Substitutions in a nanobody against an Agrobacterium vitis Rap1a domain protein

The surface this nanobody covers is made of helices and neighboring loops on a Rap1a immunity protein domain-containing protein from Agrobacterium vitis. It mixes hydrophobic side chains with charged ones. Every structure and outcome here is a computed prediction, and nothing was measured.

Target sequence: MRLFFFVVLTALTGTPASALTSAELLQSDQNYARGYLWGALNSYLLLVSPEANGDNEKARASRLKCLQNAKINDRIFHQAVIGYINLNPRALTEDAVGPMIRTLIEICER

Starting nanobody: QVQLVESGGGLVQAEGSLRLSCLVSGDVSLDGYLGWYRQAPGKQREFVARILPADIIVYADSVRGRFTISKDNSKKTLYLQMGSLQPEDTAVYYCRLRSRGVYWGQGTQVTVSS

Predicted complex (target, then binder):
Amino acid sequence: MRLFFFVVLTALTGTPASALTSAELLQSDQNYARGYLWGALNSYLLLVSPEANGDNEKARASRLKCLQNAKINDRIFHQAVIGYINLNPRALTEDAVGPMIRTLIEICER
Amino acid sequence: QVQLVESGGGLVQAEGSLRLSCLVSGDVSLDGYLGWYRQAPGKQREFVARILPADIIVYADSVRGRFTISKDNSKKTLYLQMGSLQPEDTAVYYCRLRSRGVYWGQGTQVTVSS
Repeated sequence: MRLFFFVVLTALTGTPASALTSAELLQSDQNYARGYLWGALNSYLLLVSPEANGDNEKARASRLKCLQNAKINDRIFHQAVIGYINLNPRALTEDAVGPMIRTLIEICER
Repeated sequence: QVQLVESGGGLVQAEGSLRLSCLVSGDVSLDGYLGWYRQAPGKQREFVARILPADIIVYADSVRGRFTISKDNSKKTLYLQMGSLQPEDTAVYYCRLRSRGVYWGQGTQVTVSS
């Protein structure tokens, strides 16, 4: 008599994925954190918003130029975000994308 | 108490050079955001150069290639080496430190004559 075990796969749906917090970013593998931040930055820079038509696009183009002039790469940007979080401890409980955006602003503030 | 004191300003002819220093005193390290700003008469204070954590250096477009920002952690001093100076560089130059607080120096006058 063969006993067959049927594995029932149930997908948990309906809960949104949690964003990575700054605290979780600091405790994660450095290569993972670097890729996460670089991906988030590039997605943010590629975002096209129809509000005010052109204001976000002008700001994005200016920040792209700023990052190119400062020779920012994924390793340098990762270290800059870590530095921001270390100087702003209230950032630890925020989603890491917030401190990432503020780091971009600190690099490119005119 | 944290204090920032600029020095090295003065009168210089066009195409000349100056080196500004900013001595940081008090219980603070130079691992925060360090920068130079300037304000010409009748204008808003404007960004010149900045050092961020991870030693990222950023320059305003108008000074890139002519000015060099640096720091010496052992002397707690921020520097701005200014070369190829032009009359448009005439301003009061301020150093700024942002760590857990924001601190400004009182400024040093740079005057570039033609």

Residues are numbered sequentially along each chain, not by an antibody scheme. Every substitution is in the nanobody, and each mutant is built on and compared with the reference, the best design so far.

Is a mutant with isoleucine in place of Leu34 worth synthesizing for tighter binding? Probably not, since predicted binding is about the same. Neither side chain makes steady contact with the target from this CDR1 position, so the starting design remains the reference.

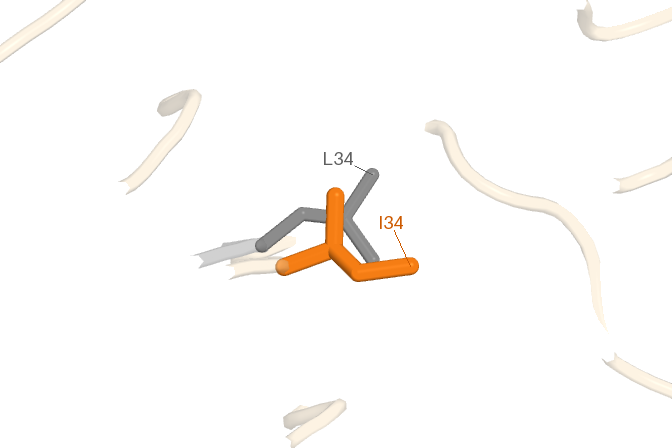
Isoleucine in place of Leu34, with no target residue near enough to draw; close-ups show old side chains in gray, new ones in orange and target residues in blue. These views use one predicted model apiece and draw its polar contacts as dashes; the description keeps to bonds found in a majority of the models.

What does glutamine in place of Tyr33 do to affinity? It is predicted to lower it. The CDR1 tyrosine rests against the target's Leu87 and Glu106, whereas the mutant cannot be placed reliably. Glutamine probably lacks the broad face needed to cover them.

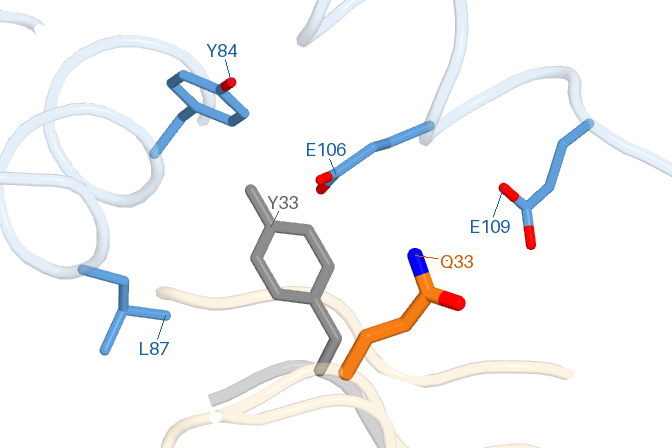
Glutamine in place of Tyr33, with target Tyr84, Leu87, Glu106 and Glu109.

In which direction do leucine in place of Gly32 and isoleucine in place of Arg50 push binding? Downward, in the prediction, and the binding geometry becomes uncertain. Gly32 in CDR1 only grazes the target's Leu87. Arg50 in CDR2 hydrogen-bonds to the backbone of the target's Glu106 and Glu109 and forms a salt bridge with Glu109. Isoleucine can do neither, though the added bulk at 32 may also matter.

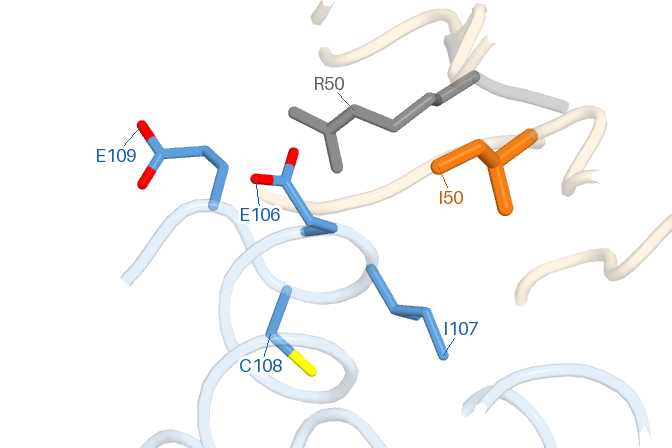
Isoleucine in place of Arg50, with target Glu106, Ile107, Cys108 and Glu109.

Which binds more strongly, the reference or a mutant with valine in place of Ile57? Neither, as they are predicted to be about equivalent. This CDR2 isoleucine just brushes the target's Ala70, so little is lost when the shorter valine makes no steady contact.

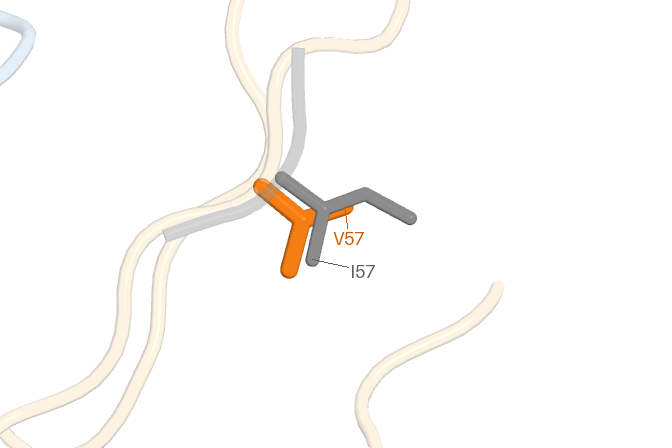
Valine in place of Ile57, with no target residue in drawing range.

Would valine in place of Leu52, with threonine in place of Ile56, be worth making? Probably not; modelled binding is essentially unchanged and the reference stays. In CDR2, Val52 keeps the target's Ile107 but loses Glu106, while Thr56 still meets the target's Ile72 and Ile76. New contacts may compensate: Tyr33 gains a hydrogen bond to the backbone of the target's Ala80 and packs against its Tyr84, and Arg50 reaches its Ile107.

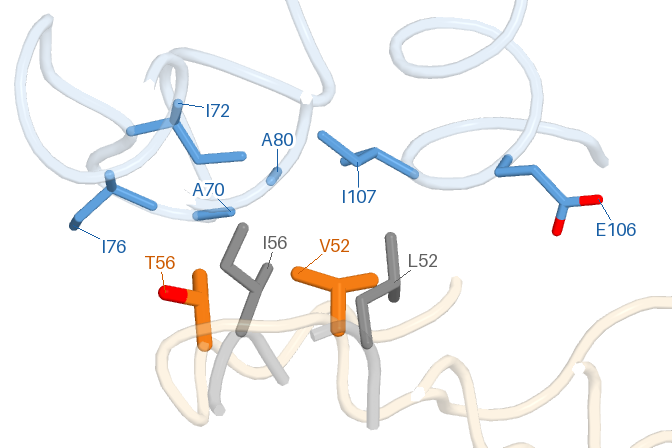
Valine in place of Leu52 and threonine in place of Ile56, with target Ala70, Ile72, Ile76, Ala80, Glu106 and Ile107.

How does tryptophan in place of Arg100 affect affinity? Predicted affinity falls sharply. The CDR3 arginine only skims the target's Asn86, yet the mutant has no dependable placement. Losing so light a contact explains little, and the large indole may simply be hard to fit.

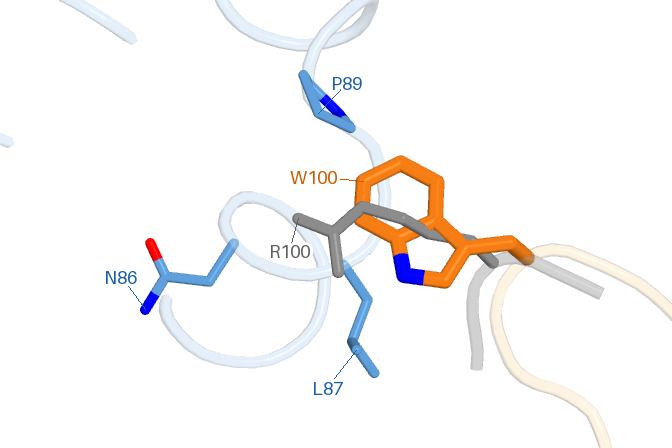
Tryptophan in place of Arg100, with target Asn86, Leu87 and Pro89.

Which way does binding move with phenylalanine in place of Gly32 and glutamine in place of Arg50? Steeply downward, by prediction, with no trustworthy complex. Glutamine can donate hydrogen bonds but lacks arginine's reach and charge toward the target's Glu106 and Glu109. Crowding at 32 could also contribute.

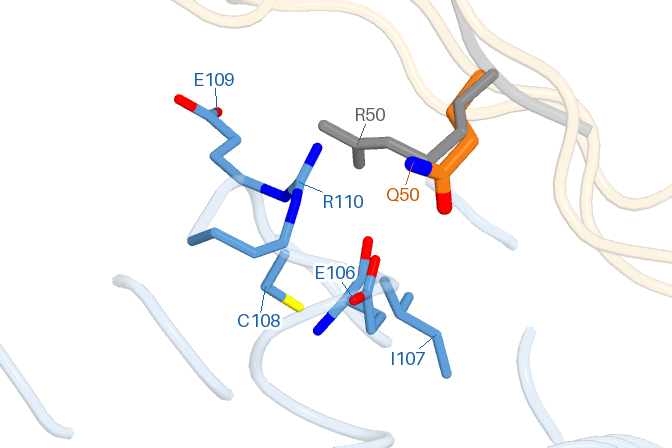
Glutamine in place of Arg50, with target Glu106, Ile107, Cys108, Glu109 and Arg110.

How does a mutant with tyrosine in place of Ser99 and aspartate in place of Val102 rank against the reference? It is predicted to bind more strongly and becomes the new reference. In CDR3, serine hardly reaches the target's Leu87, while tyrosine packs against it. Neither residue at 102 contacts the target steadily. Covering the leucine is a plausible explanation, but the substitutions are not tested separately, and both carry forward.

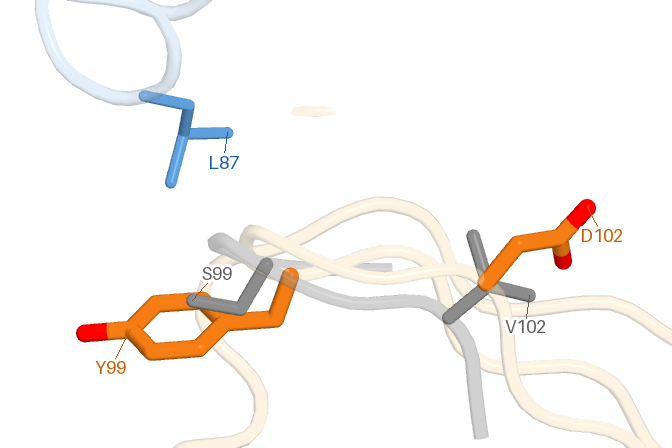
Tyrosine in place of Ser99 and aspartate in place of Val102, with target Leu87.

Does aspartate in place of Ile57 merit synthesis? No, it is expected to bind worse. Both residues only graze the target's Ala70, so contacts do not explain the drop. Since valine is tolerated, a hydrophobic, branched side chain may help support CDR2.

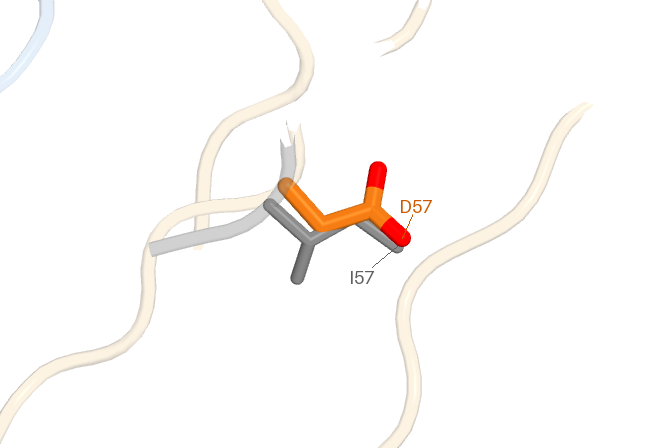
Aspartate in place of Ile57, with no target residue close enough to show.

What happens to affinity with phenylalanine in place of Tyr33 and serine in place of Arg50? It is predicted to drop greatly, and no reliable pose emerges. Phenylalanine keeps the ring but loses the hydroxyl, and serine is probably too short to reach the backbone of the target's Glu106 and Glu109. Their separate effects are unknown.

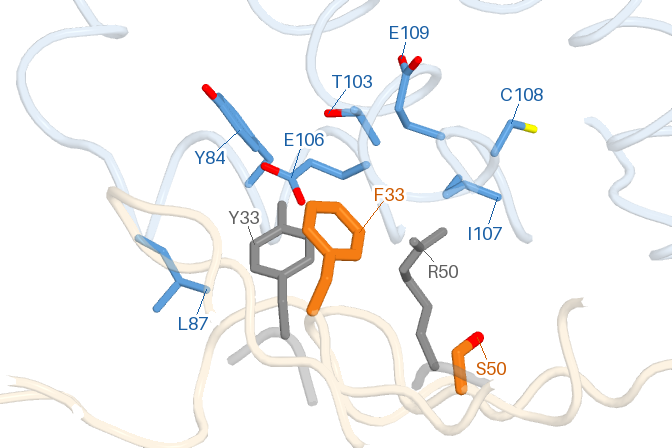
Phenylalanine in place of Tyr33 and serine in place of Arg50, with target Tyr84, Leu87, Glu106, Ile107 and Glu109 among the residues drawn.

Where does histidine in place of Arg50 push binding? Predicted binding goes down. Histidine lies against the target's Arg110 instead of making the backbone hydrogen bonds, and the nanobody's Val58 loses the target's Ile107. This lone substitution suggests that arginine's long, hydrogen-bonding side chain matters in its own right.

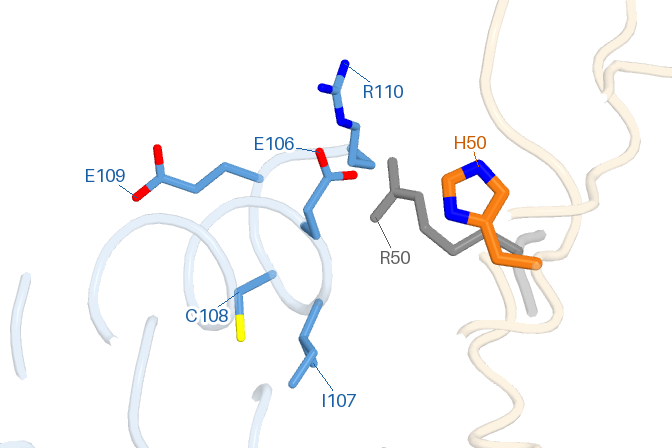
Histidine in place of Arg50, with target Glu106, Ile107, Cys108, Glu109 and Arg110.

Which is the stronger binder, the reference or a mutant with leucine in place of Tyr33? The reference, by a wide predicted margin, and the mutant's position on the target is uncertain. Hydrophobicity alone seems unable to replace a flat ring against the target's Leu87 and Glu106.

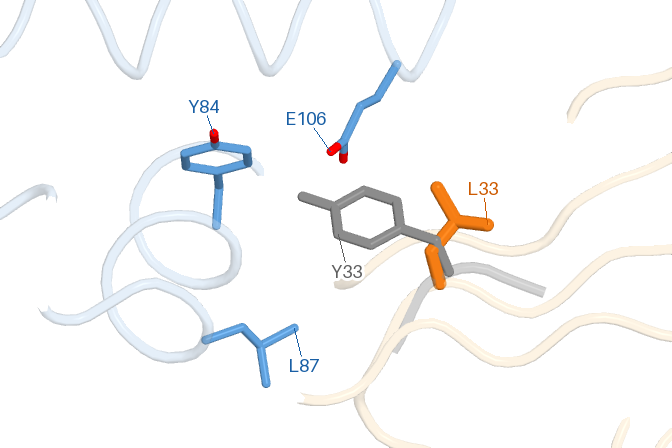
Leucine in place of Tyr33, with target Tyr84, Leu87 and Glu106.

Is tryptophan in place of Ile56 worth making? No, it is predicted to bind far worse. Ile56 now nestles among the target's Ile72, Ile76 and Ile107, while the mutant finds no convincing fit. That hydrophobic patch probably has too little room for an indole.

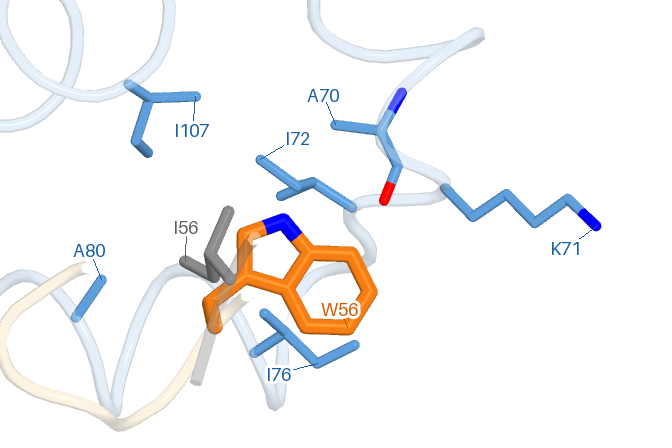
Tryptophan in place of Ile56, with target Ala70, Lys71, Ile72, Ile76, Ala80 and Ile107.

What does leucine in place of Ile56 do to affinity? It lowers the predicted affinity. Leucine touches the same target isoleucines, so the contacts leave this unexplained. Branching at the beta carbon, shared by isoleucine and threonine, may suit the position better.

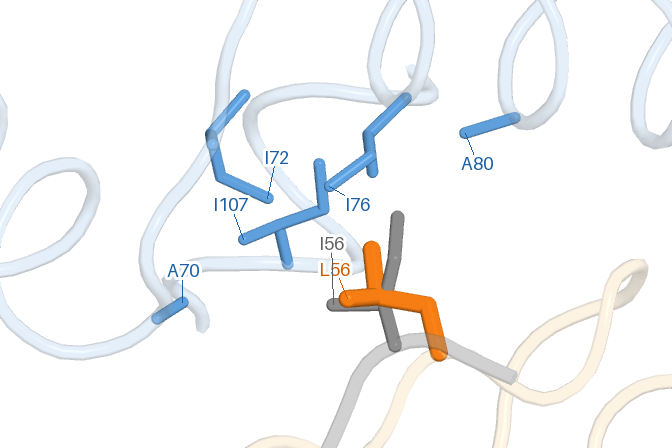
Leucine in place of Ile56, with target Ala70, Ile72, Ile76, Ala80 and Ile107.

In which direction does arginine in place of Tyr33 move binding? Downward, according to the prediction. Arginine gains a salt bridge with the target's Glu106 but gives up its Leu87, and the nanobody's Leu52 loses contact with that glutamate. The charge pair apparently does not repay the lost packing.

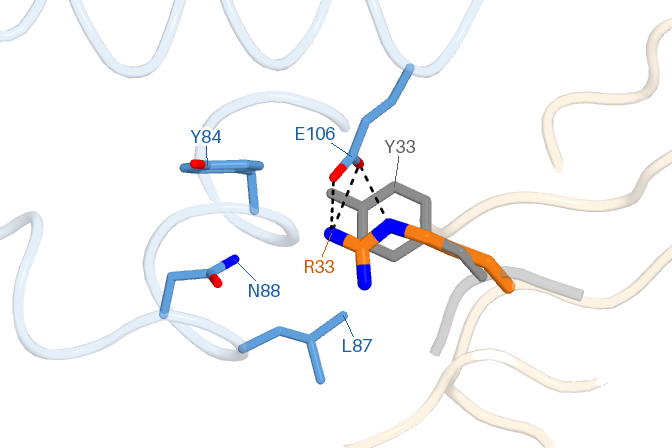
Arginine in place of Tyr33, with target Tyr84, Leu87, Asn88 and Glu106.

How does phenylalanine in place of Arg100 compare with the reference? The mutant is predicted to bind more strongly and takes over as the reference. Arginine here only brushes the target's Leu87, whereas phenylalanine packs against both Leu87 and Pro89, nonpolar partners that suit a ring. It may fit where tryptophan does not because it is smaller, although tryptophan was tried before Tyr99 and Asp102 were present.

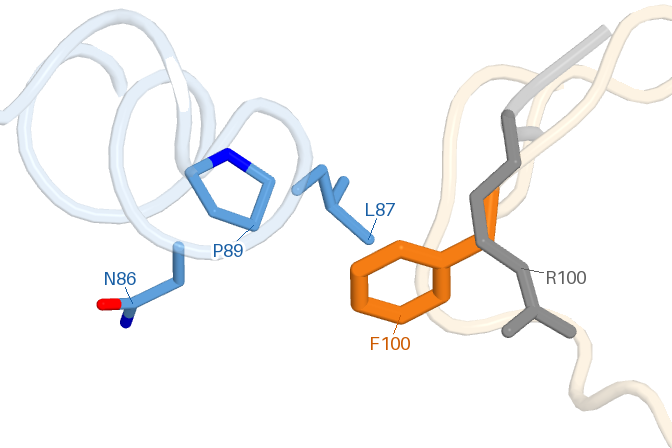
Phenylalanine in place of Arg100, with target Asn86, Leu87 and Pro89.

Is isoleucine in place of Leu52 worth synthesizing? Likely yes, since predicted binding improves, and the substitution is kept. Leucine lies against the target's Glu106 and Ile107, and isoleucine retains only Glu106, so the contacts do not account for the gain.

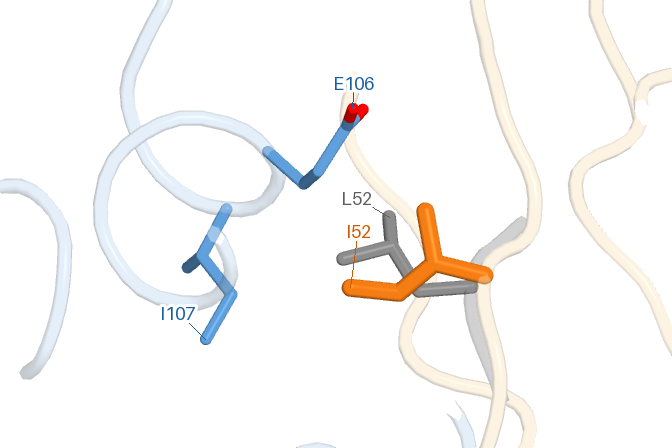
Isoleucine in place of Leu52, with target Glu106 and Ile107.

This mutant, carrying Ile52, Tyr99, Phe100 and Asp102, is the best overall. It has a confidently modelled interface and is predicted to bind far better than the starting design.

Final nanobody: QVQLVESGGGLVQAEGSLRLSCLVSGDVSLDGYLGWYRQAPGKQREFVARIIPADIIVYADSVRGRFTISKDNSKKTLYLQMGSLQPEDTAVYYCRLRYFGDYWGQGTQVTVSS

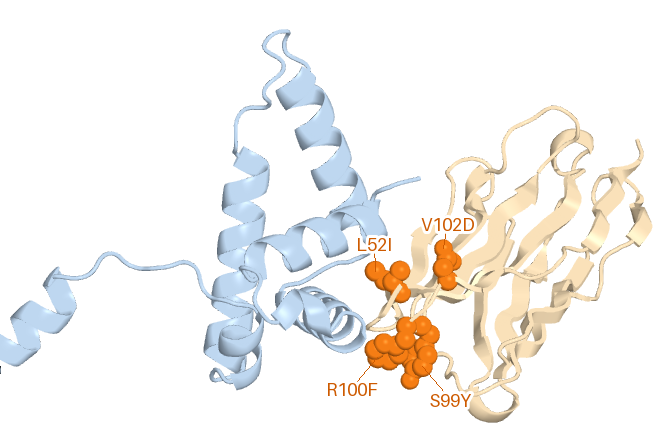
The final complex, with the target in pale blue, the nanobody in pale orange and side chains that differ from the start as orange spheres.

For this target, the predictions favor aromatic cover around its Leu87: Tyr33, which also meets the target's Tyr84 and Glu106, Tyr99 alongside, and Phe100 extending to its Pro89. They favor Arg50 for hydrogen bonds to the backbone of the target's Glu106 and Glu109, isoleucine at 52, and compact, beta-branched Ile56 among the target's isoleucines. Salt bridges from Arg98 to the target's Glu106 and from framework Asp61 to its Arg110 are present but untested.

The predictions disfavor glutamine, leucine or arginine at 33, replacing Arg50, tryptophan at 56 or 100, leucine at 56 and aspartate at 57. Bulky residues at 32 appear only alongside loss of Arg50, so their own effect remains open, while conservative substitutions at 34 and 57 offer no predicted gain.